Design review of a minibinder against a BTB domain-containing protein

The starting design was an 86-residue minibinder that set one helix and the edge of a strand against a BTB domain-containing protein from Acanthomorphata. All structures and effects on binding described here came from computation, not experiment.

Target sequence: MDMAHVASHGKLLLQRLHEQREMDFLCDITIMVRDVEFRAHRNILAAFSKYFSSQAEKGQEITTLDPEKVSRYALEKLLEFIYTGQMNLSRYVCEALMTVQTS

Starting design: MRTVRIRFRLEDGRIIEATLRYDPNDPEGLMDITLRDVETGEEWEEEAYVDLSEPENVIYVAKFYVFRVLDVPKDGYRILSVVVEQ

In silico complex, binder last:
Amino acid sequence: MDMAHVASHGKLLLQRLHEQREMDFLCDITIMVRDVEFRAHRNILAAFSKYFSSQAEKGQEITTLDPEKVSRYALEKLLEFIYTGQMNLSRYVCEALMTVQTS
Amino acid sequence: MRTVRIRFRLEDGRIIEATLRYDPNDPEGLMDITLRDVETGEEWEEEAYVDLSEPENVIYVAKFYVFRVLDVPKDGYRILSVVVEQ
């Protein structure tokens, strides 16, 4: 079975959603760390992570992350990974991604 | 083409074998990852883009996929063996 057409469809869909996030189009959640805000789509986050799925069940439009556990860099990398599936993974990036999802 | 096999022991006693396949000279660093439960034979397949300028990164990427795919704590497993095949 050739699954190449399915992969390209999902990749295009994510690319369009990433563009929407960058334009703040249809975003319905704000993630705060310290004094920085990131806008996103709560259904996309919830599909990626049980952490965000449980936050969505609480119904809050703003989620504040503990800056002692999560840096701005880690959150930026997580959102990039969620919306693209493509980044140059390394020890440092992998540790950052896991840290956001364990709090 | 290089193949690395890593066996992990999980806290619940399971042994997971990660098979990593990649071209060390690929500038994009595309790596195929297969995780297998050694006892049951269940498998999971993933792809990743890895920074191959530091060869050890493939091990940390494997650890990340064990964490994410099997939903285990980030420090809840240990490496039993690493075998490079060619």

Along the strand edge, binder Tyr49 and Asp51 made backbone hydrogen bonds with target Leu89. From the binder helix, Phe64 sat among target Phe81, Cys94, Leu97 and Met98, while Asn57 and Tyr60 hydrogen-bonded to target Arg91, and Arg68 to the backbone of target Phe48. Beyond the helix, binder Asp71 and Lys74 formed salt bridges with target Lys50 and Glu95, respectively. Each variant was compared with the reference, meaning the best design up to that point, and all mutations were in the binder.

1. Y60W and F67V were evaluated together, and the prediction was favorable. Tyr60 had engaged only target Arg91; the broader Trp60 gave up that hydrogen bond but lay across target Arg91, Cys94, Glu95 and Met98. Val67 stayed on target Met98 and Gln101 while losing Thr102, and binder Glu56 gained a salt bridge to target Arg91. The wider packing plausibly helped, though neither mutation was tested alone. This variant became the reference.

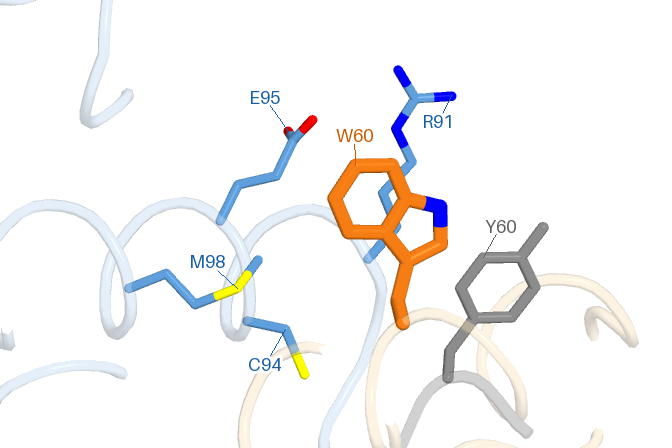
Y60W beside target Arg91, Cys94, Glu95 and Met98, with the old side chain gray, the new one orange and target residues blue. Throughout, dashed lines are the polar contacts of just the one model drawn; the text counts only contacts that most of the models share.

2. N57D, R68M and K74Y gave what was predicted to be a far worse binder. Asp57 lost the hydrogen bond to the target Arg91 backbone, and Met68 lost those to target Phe48 and Gln101. Neither new side chain normally donates a hydrogen bond, which may explain the drop despite Tyr74 resting on target Met98 and Thr102.

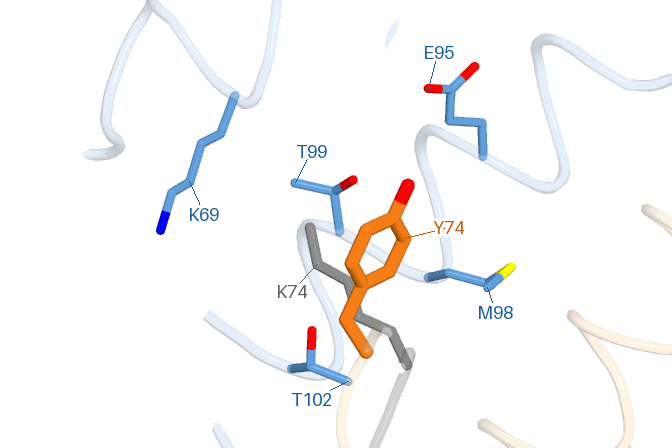
K74Y with target Lys69, Glu95, Met98, Thr99 and Thr102.

3. W60Y, V61A and R68F were computed to be affinity-reducing as a set. Tyr60 regained its hydrogen bond to target Arg91 but no longer reached Met98, and the smaller Ala61 still met target Leu89. Phe68 lay against target Phe48 without arginine's hydrogen bonds, a likely part of the cost.

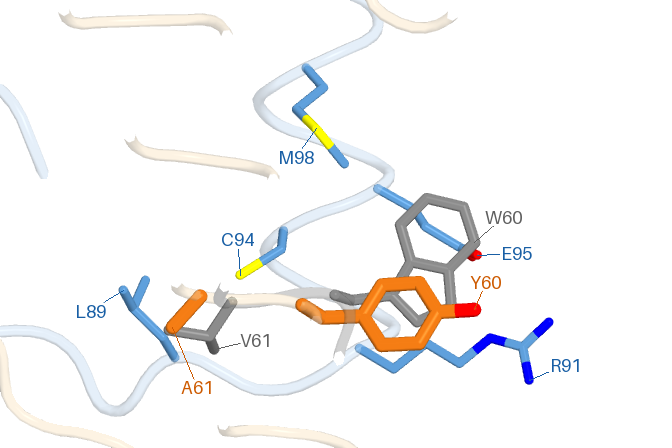
W60Y and V61A with target Leu89, Arg91, Cys94, Glu95 and Met98.

4. Introducing F64Y and Y77W lowered the predicted affinity. Tyr64 kept target Cys94, Leu97 and Met98 but lost Phe81, suggesting that a hydroxyl suited this nonpolar pocket poorly. Position 77 had no steady target contact before or after, although an indirect effect remained possible.

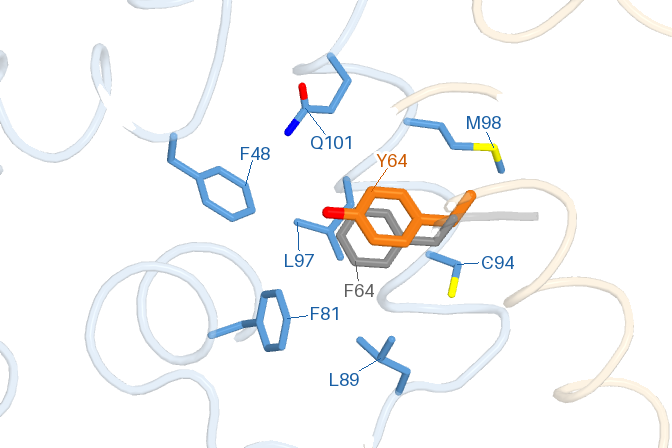
F64Y among target Phe81, Cys94, Leu97 and Met98.

5. Carrying Y49E and F64N, the binder was expected to bind far worse than the reference, and it could not be placed reliably on the target. Tyr49 had covered target Gln86 and Asn88, and Phe64 had occupied the pocket. Replacing both rings with smaller polar groups presumably removed much of the buried nonpolar surface.

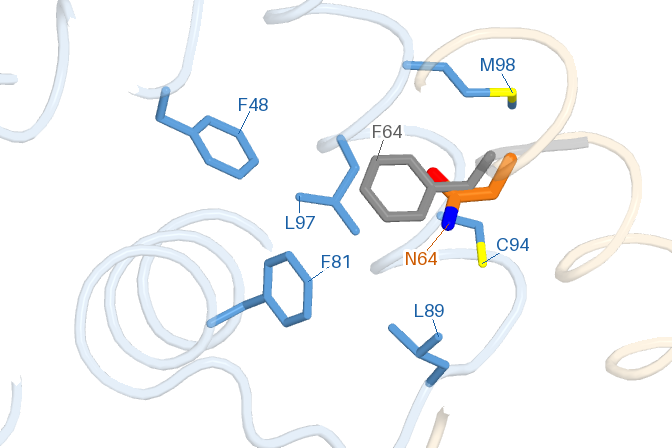
F64N with target Phe81, Leu89, Cys94, Leu97 and Met98.

6. In the R68F and K74F variant, modelled binding was weaker than in the reference. Phe74 spread over target Glu95, Met98, Thr99 and Thr102, but the hydrogen bonds from both mutated positions disappeared, and binder Phe64 slipped off target Phe81. The added packing apparently did not repay these losses.

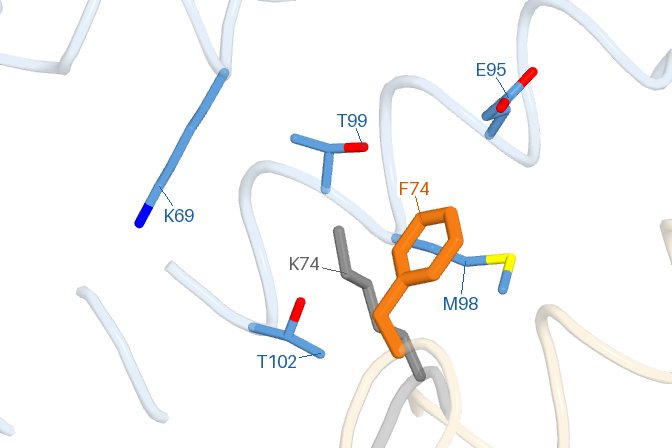
K74F beside target Glu95, Met98, Thr99 and Thr102.

7. W60Y and K63G were assessed as a pair, and the prediction was about neutral. Tyr60 contacted only target Arg91, Gly63 scarcely reached target Met98, and binder Glu56 lost its salt bridge, while binder Val61 picked up target Cys94. The contacts did not explain why this cost so little. The reference was kept.

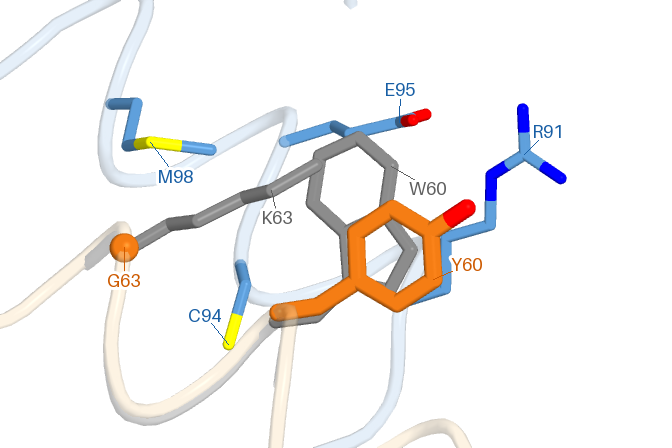
W60Y and K63G with target Arg91, Cys94, Glu95 and Met98.

8. Y49M with K74H was predicted to make a better binder. Met49 preserved the backbone pairing with target Leu89 and the contact with Gln86. Lys74 had been lying near the like-charged target Lys69; the largely neutral His74 may have eased that repulsion, and it kept target Met98 while losing a hydrogen bond to Thr99. Binder Phe64 also gained target Gln101, and binder Tyr77 gained target Met98. Both mutations were carried forward.

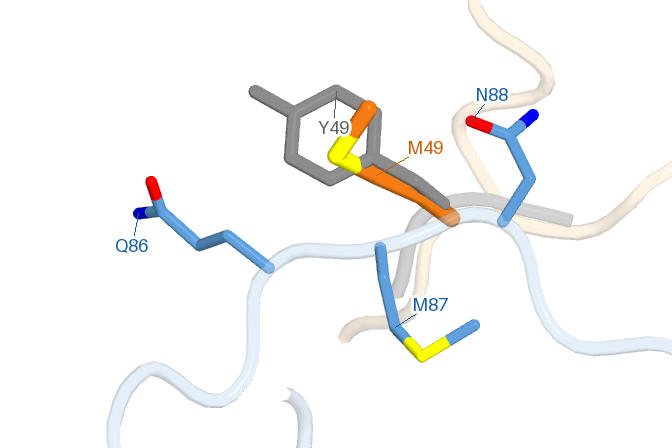
Y49M beside target Gln86, Met87 and Asn88.

9. E11K, E28R and H74A were together computed to be affinity-enhancing. Glu28 had only grazed target Asn88, whereas Arg28 made a backbone hydrogen bond to it. Ala74 held target Met98 despite its small size, and Lys11, like Glu11, had no lasting target contact. Binder Met49 and Glu56 added packing on target Met87 and Arg91, respectively. No single mutation could be credited, and all three entered the reference.

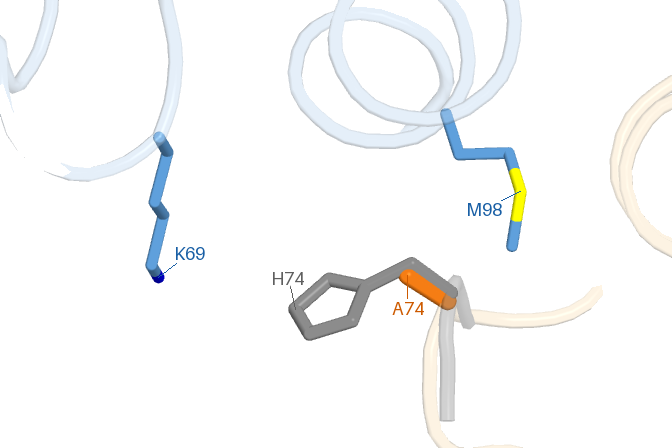
H74A with target Lys69 and Met98.

10. Introducing E56V and R68K sharply lowered the expected affinity. Val56 lost both the salt bridge and the packing with target Arg91. Lys68 still touched target Gln101 but hydrogen-bonded to neither it nor Phe48, suggesting that positive charge alone could not replace arginine's reach and branched donor group.

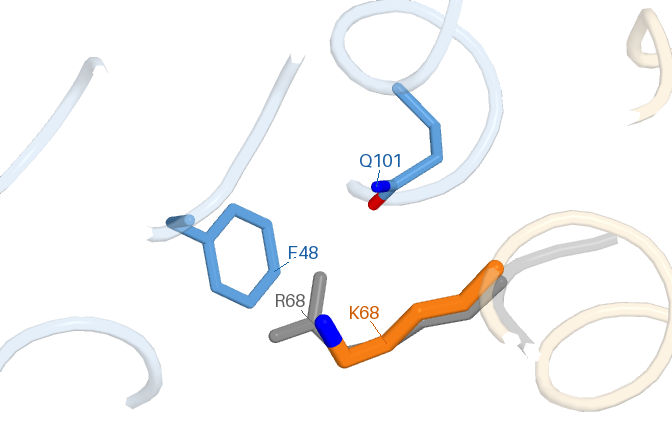
R68K with target Phe48 and Gln101.

11. With N57K and F64I, the binder was predicted to bind far worse than the reference. No dependable bound arrangement emerged. Possible causes were the loss of Asn57's short link to the target Arg91 backbone and a poorer fit of branched isoleucine where the flat Phe64 ring had been.

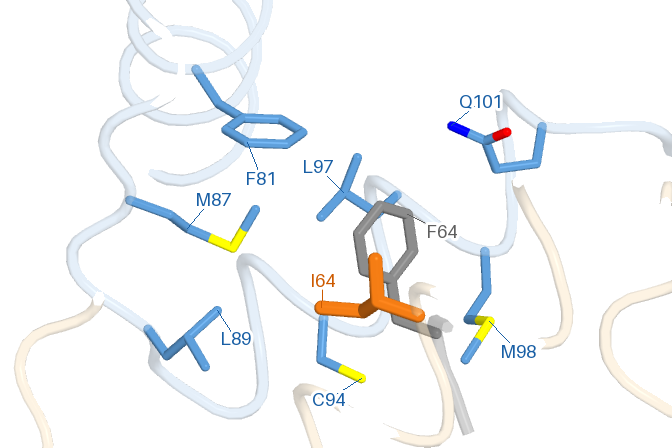
F64I among target Phe81, Cys94, Leu97, Met98 and Gln101.

12. In the N57W and Y77I variant, computed binding was much weaker. Trp57 touched target Ser90, Arg91 and Tyr92 but lacked asparagine's hydrogen bond, and Ile77 left target Met98. Binder Glu56 also parted from target Arg91, and binder Trp60 from target Cys94, as though the bulky new ring had displaced its neighbors.

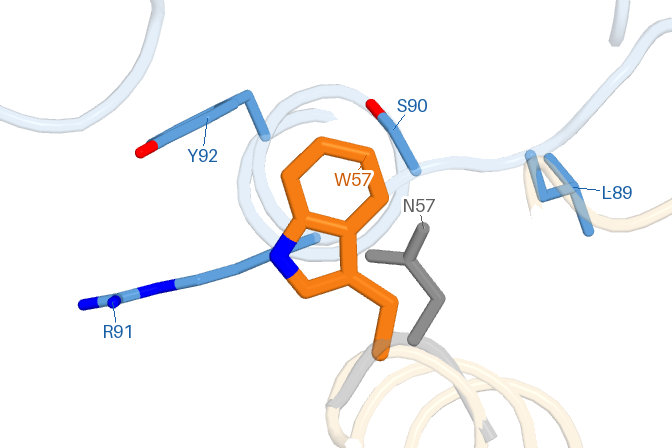
N57W beside target Leu89, Ser90, Arg91 and Tyr92.

13. Y65R and Y77F were evaluated, and the prediction was strongly unfavorable. Tyr65 had lightly brushed target Phe81 and Leu89, and Tyr77 had rested on target Met98; neither replacement held a steady contact. Binder Phe64 also lost target Gln101. A charge beside the nonpolar patch may have hurt, but these modest changes did not fully explain so large a drop.

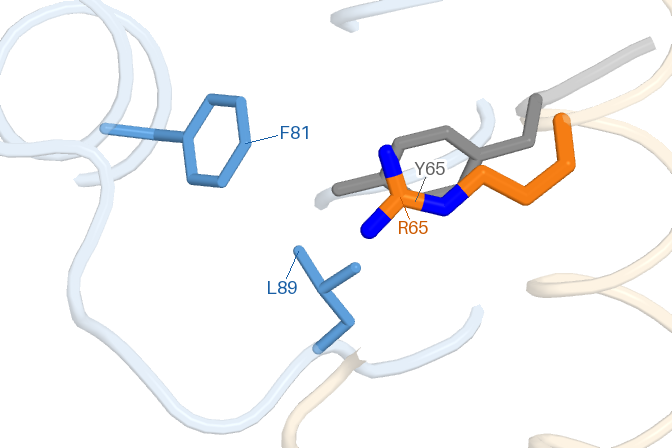
Y65R with target Phe81 and Leu89.

14. V50I with F64I was modelled as a far worse binder. Ile50 retained the backbone hydrogen bond to target Asn88, but Ile64 fell short of target Phe81 and Gln101, and binder Trp60 and Lys63 both came off target Met98. This again suggested that isoleucine filled the pocket poorly.

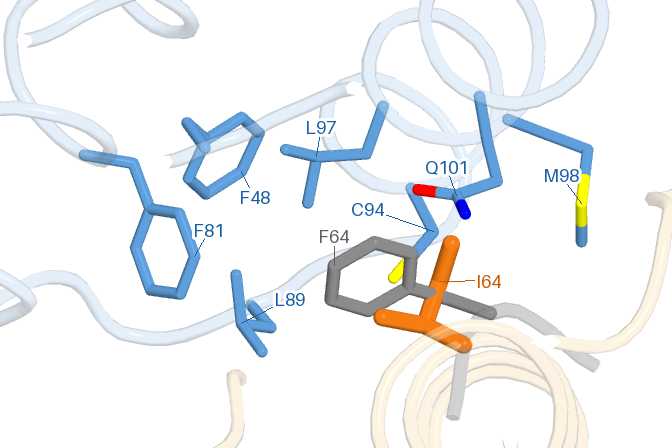
F64I with target Phe48, Phe81, Cys94, Leu97, Met98 and Gln101.

15. V50Y and K63L were predicted to be strongly affinity-reducing, and the binder's position on the target became uncertain. Val50 had bonded through its backbone to target Asn88, and Lys63 had leaned on target Met98. A large ring at position 50 might have distorted the strand edge, but no reliable contacts were available to confirm this.

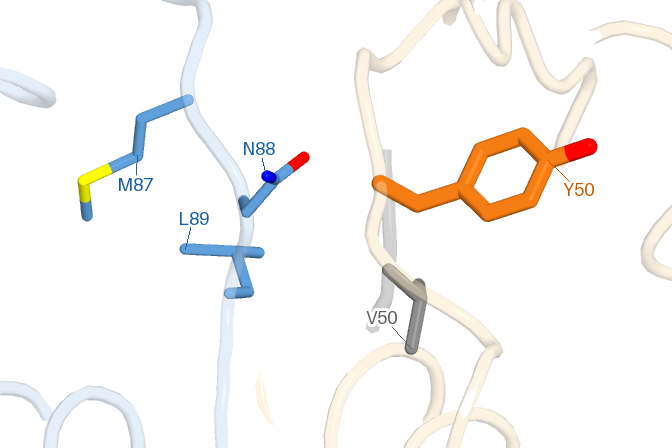
V50Y beside target Met87, Asn88 and Leu89.

16. Introducing W60Y, K63G and A74Y lowered the modelled affinity. Tyr60 retreated to target Arg91, Gly63 nearly lost target Met98, and binder Glu56 left target Arg91, although Tyr74 added a hydrogen bond to target Lys69. The first two mutations had been about neutral in variant 7, which cast suspicion on Tyr74, but the reference had changed since then.

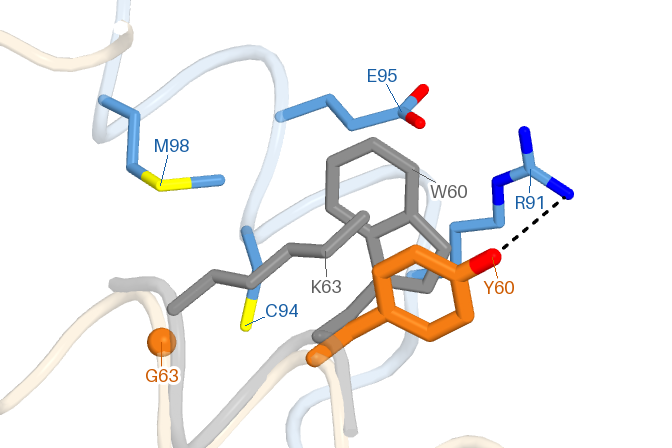
W60Y and K63G beside target Arg91, Cys94, Glu95 and Met98.

17. Carrying M49Y and V61A, the binder was expected to bind less well than the reference. Tyr49 kept the backbone pairing but lost target Met87, while Ala61 only skimmed target Leu89 and Cys94. Thinner nonpolar packing at either position could have accounted for the decline.

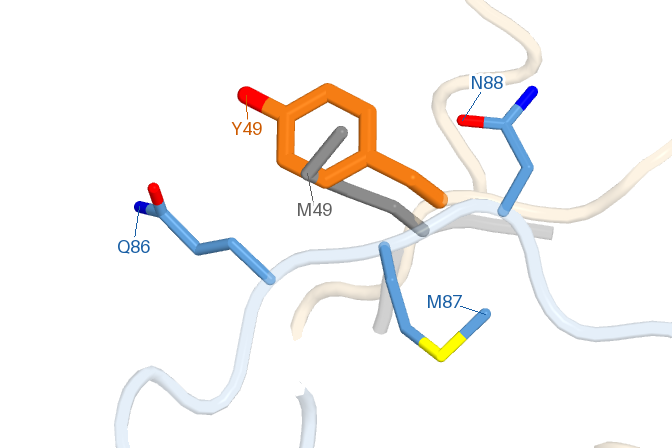
M49Y with target Gln86, Met87 and Asn88.

18. In the D51I and F64D variant, predicted binding was far weaker, and no trustworthy placement was found. Asp51 had paired with the target Leu89 backbone. Asp64 would have brought a carboxylate into the nonpolar pocket that Phe64 had filled, probably at a heavy cost in lost hydration.

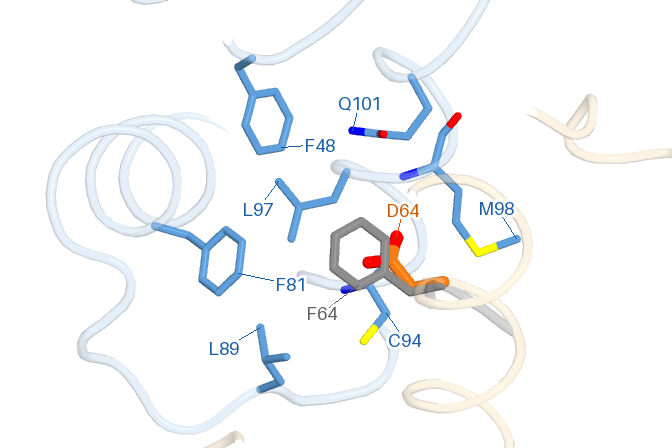
F64D, overlaid on the earlier design's pose, among target Phe81, Cys94, Leu97 and Met98.

19. N57Y, W60Y and R68F were assessed together, and the computed verdict was strongly unfavorable. The complex could not be modelled with confidence. The old residues had supplied hydrogen bonds to target Arg91, Phe48 and Gln101 as well as broad packing, so the binder helix had probably lost its hold at both ends.

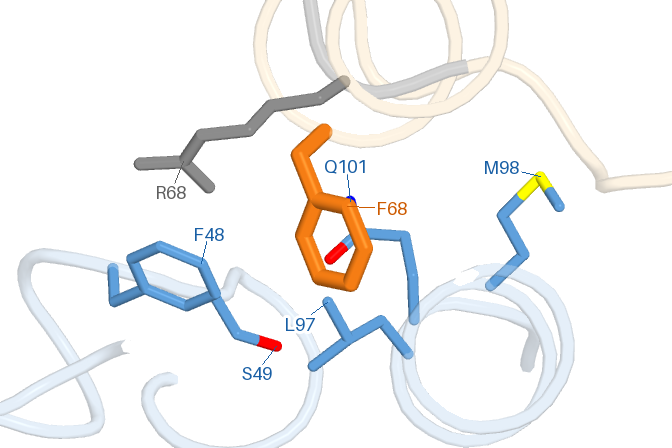
R68F with target Phe48, Ser49, Leu97, Met98 and Gln101.

The best design was variant 9, which carried E11K, E28R, Y49M, Y60W, F67V and K74A relative to the start. It was predicted to bind far better than the starting design, and its interface was modelled with confidence.

Final design: MRTVRIRFRLKDGRIIEATLRYDPNDPRGLMDITLRDVETGEEWEEEAMVDLSEPENVIWVAKFYVVRVLDVPADGYRILSVVVEQ

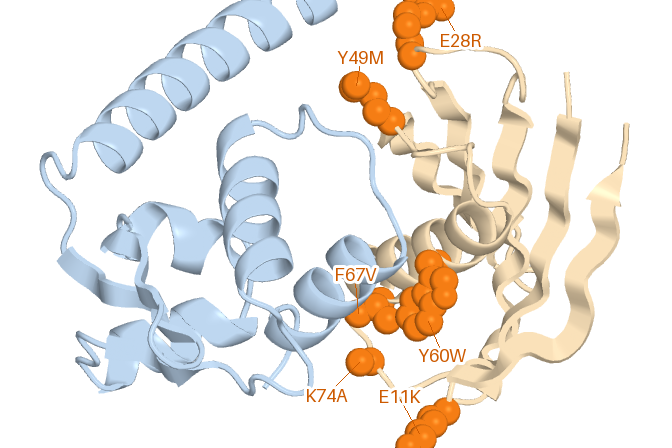
The whole final complex, with the target pale blue, the binder pale orange and side chains that differ from the start as orange spheres.

Because mutations always came in groups, the preferences at single positions remained inferences. The predictions favored a nonpolar center: binder Phe64 in the pocket of target Phe81, Cys94, Leu97 and Met98, binder Val61 on target Leu89, and binder Trp60 along the target helix, although tyrosine at 60 was tolerated once. Around this center they favored specific polar groups: binder Asn57 and Arg68 bonding to the target backbone at Arg91 and Phe48, and binder Glu56 facing target Arg91. The salt bridge from binder Asp71 to target Lys50 was present but never probed by mutation.

At the edges, the favored design paired the backbone of binder residues 49 to 51 with target Asn88 and Leu89, with flexible methionine at 49 and binder Arg28 also reaching target Asn88. It covered target Met98 with binder Lys63, Val67, Tyr77 and a small, uncharged Ala74. The predictions went against variants with polar, charged or branched replacements for Phe64, any tested substitute for Asn57, Arg68 or Tyr77, alanine at 61, arginine at 65, larger residues at 50, or phenylalanine or tyrosine at 74.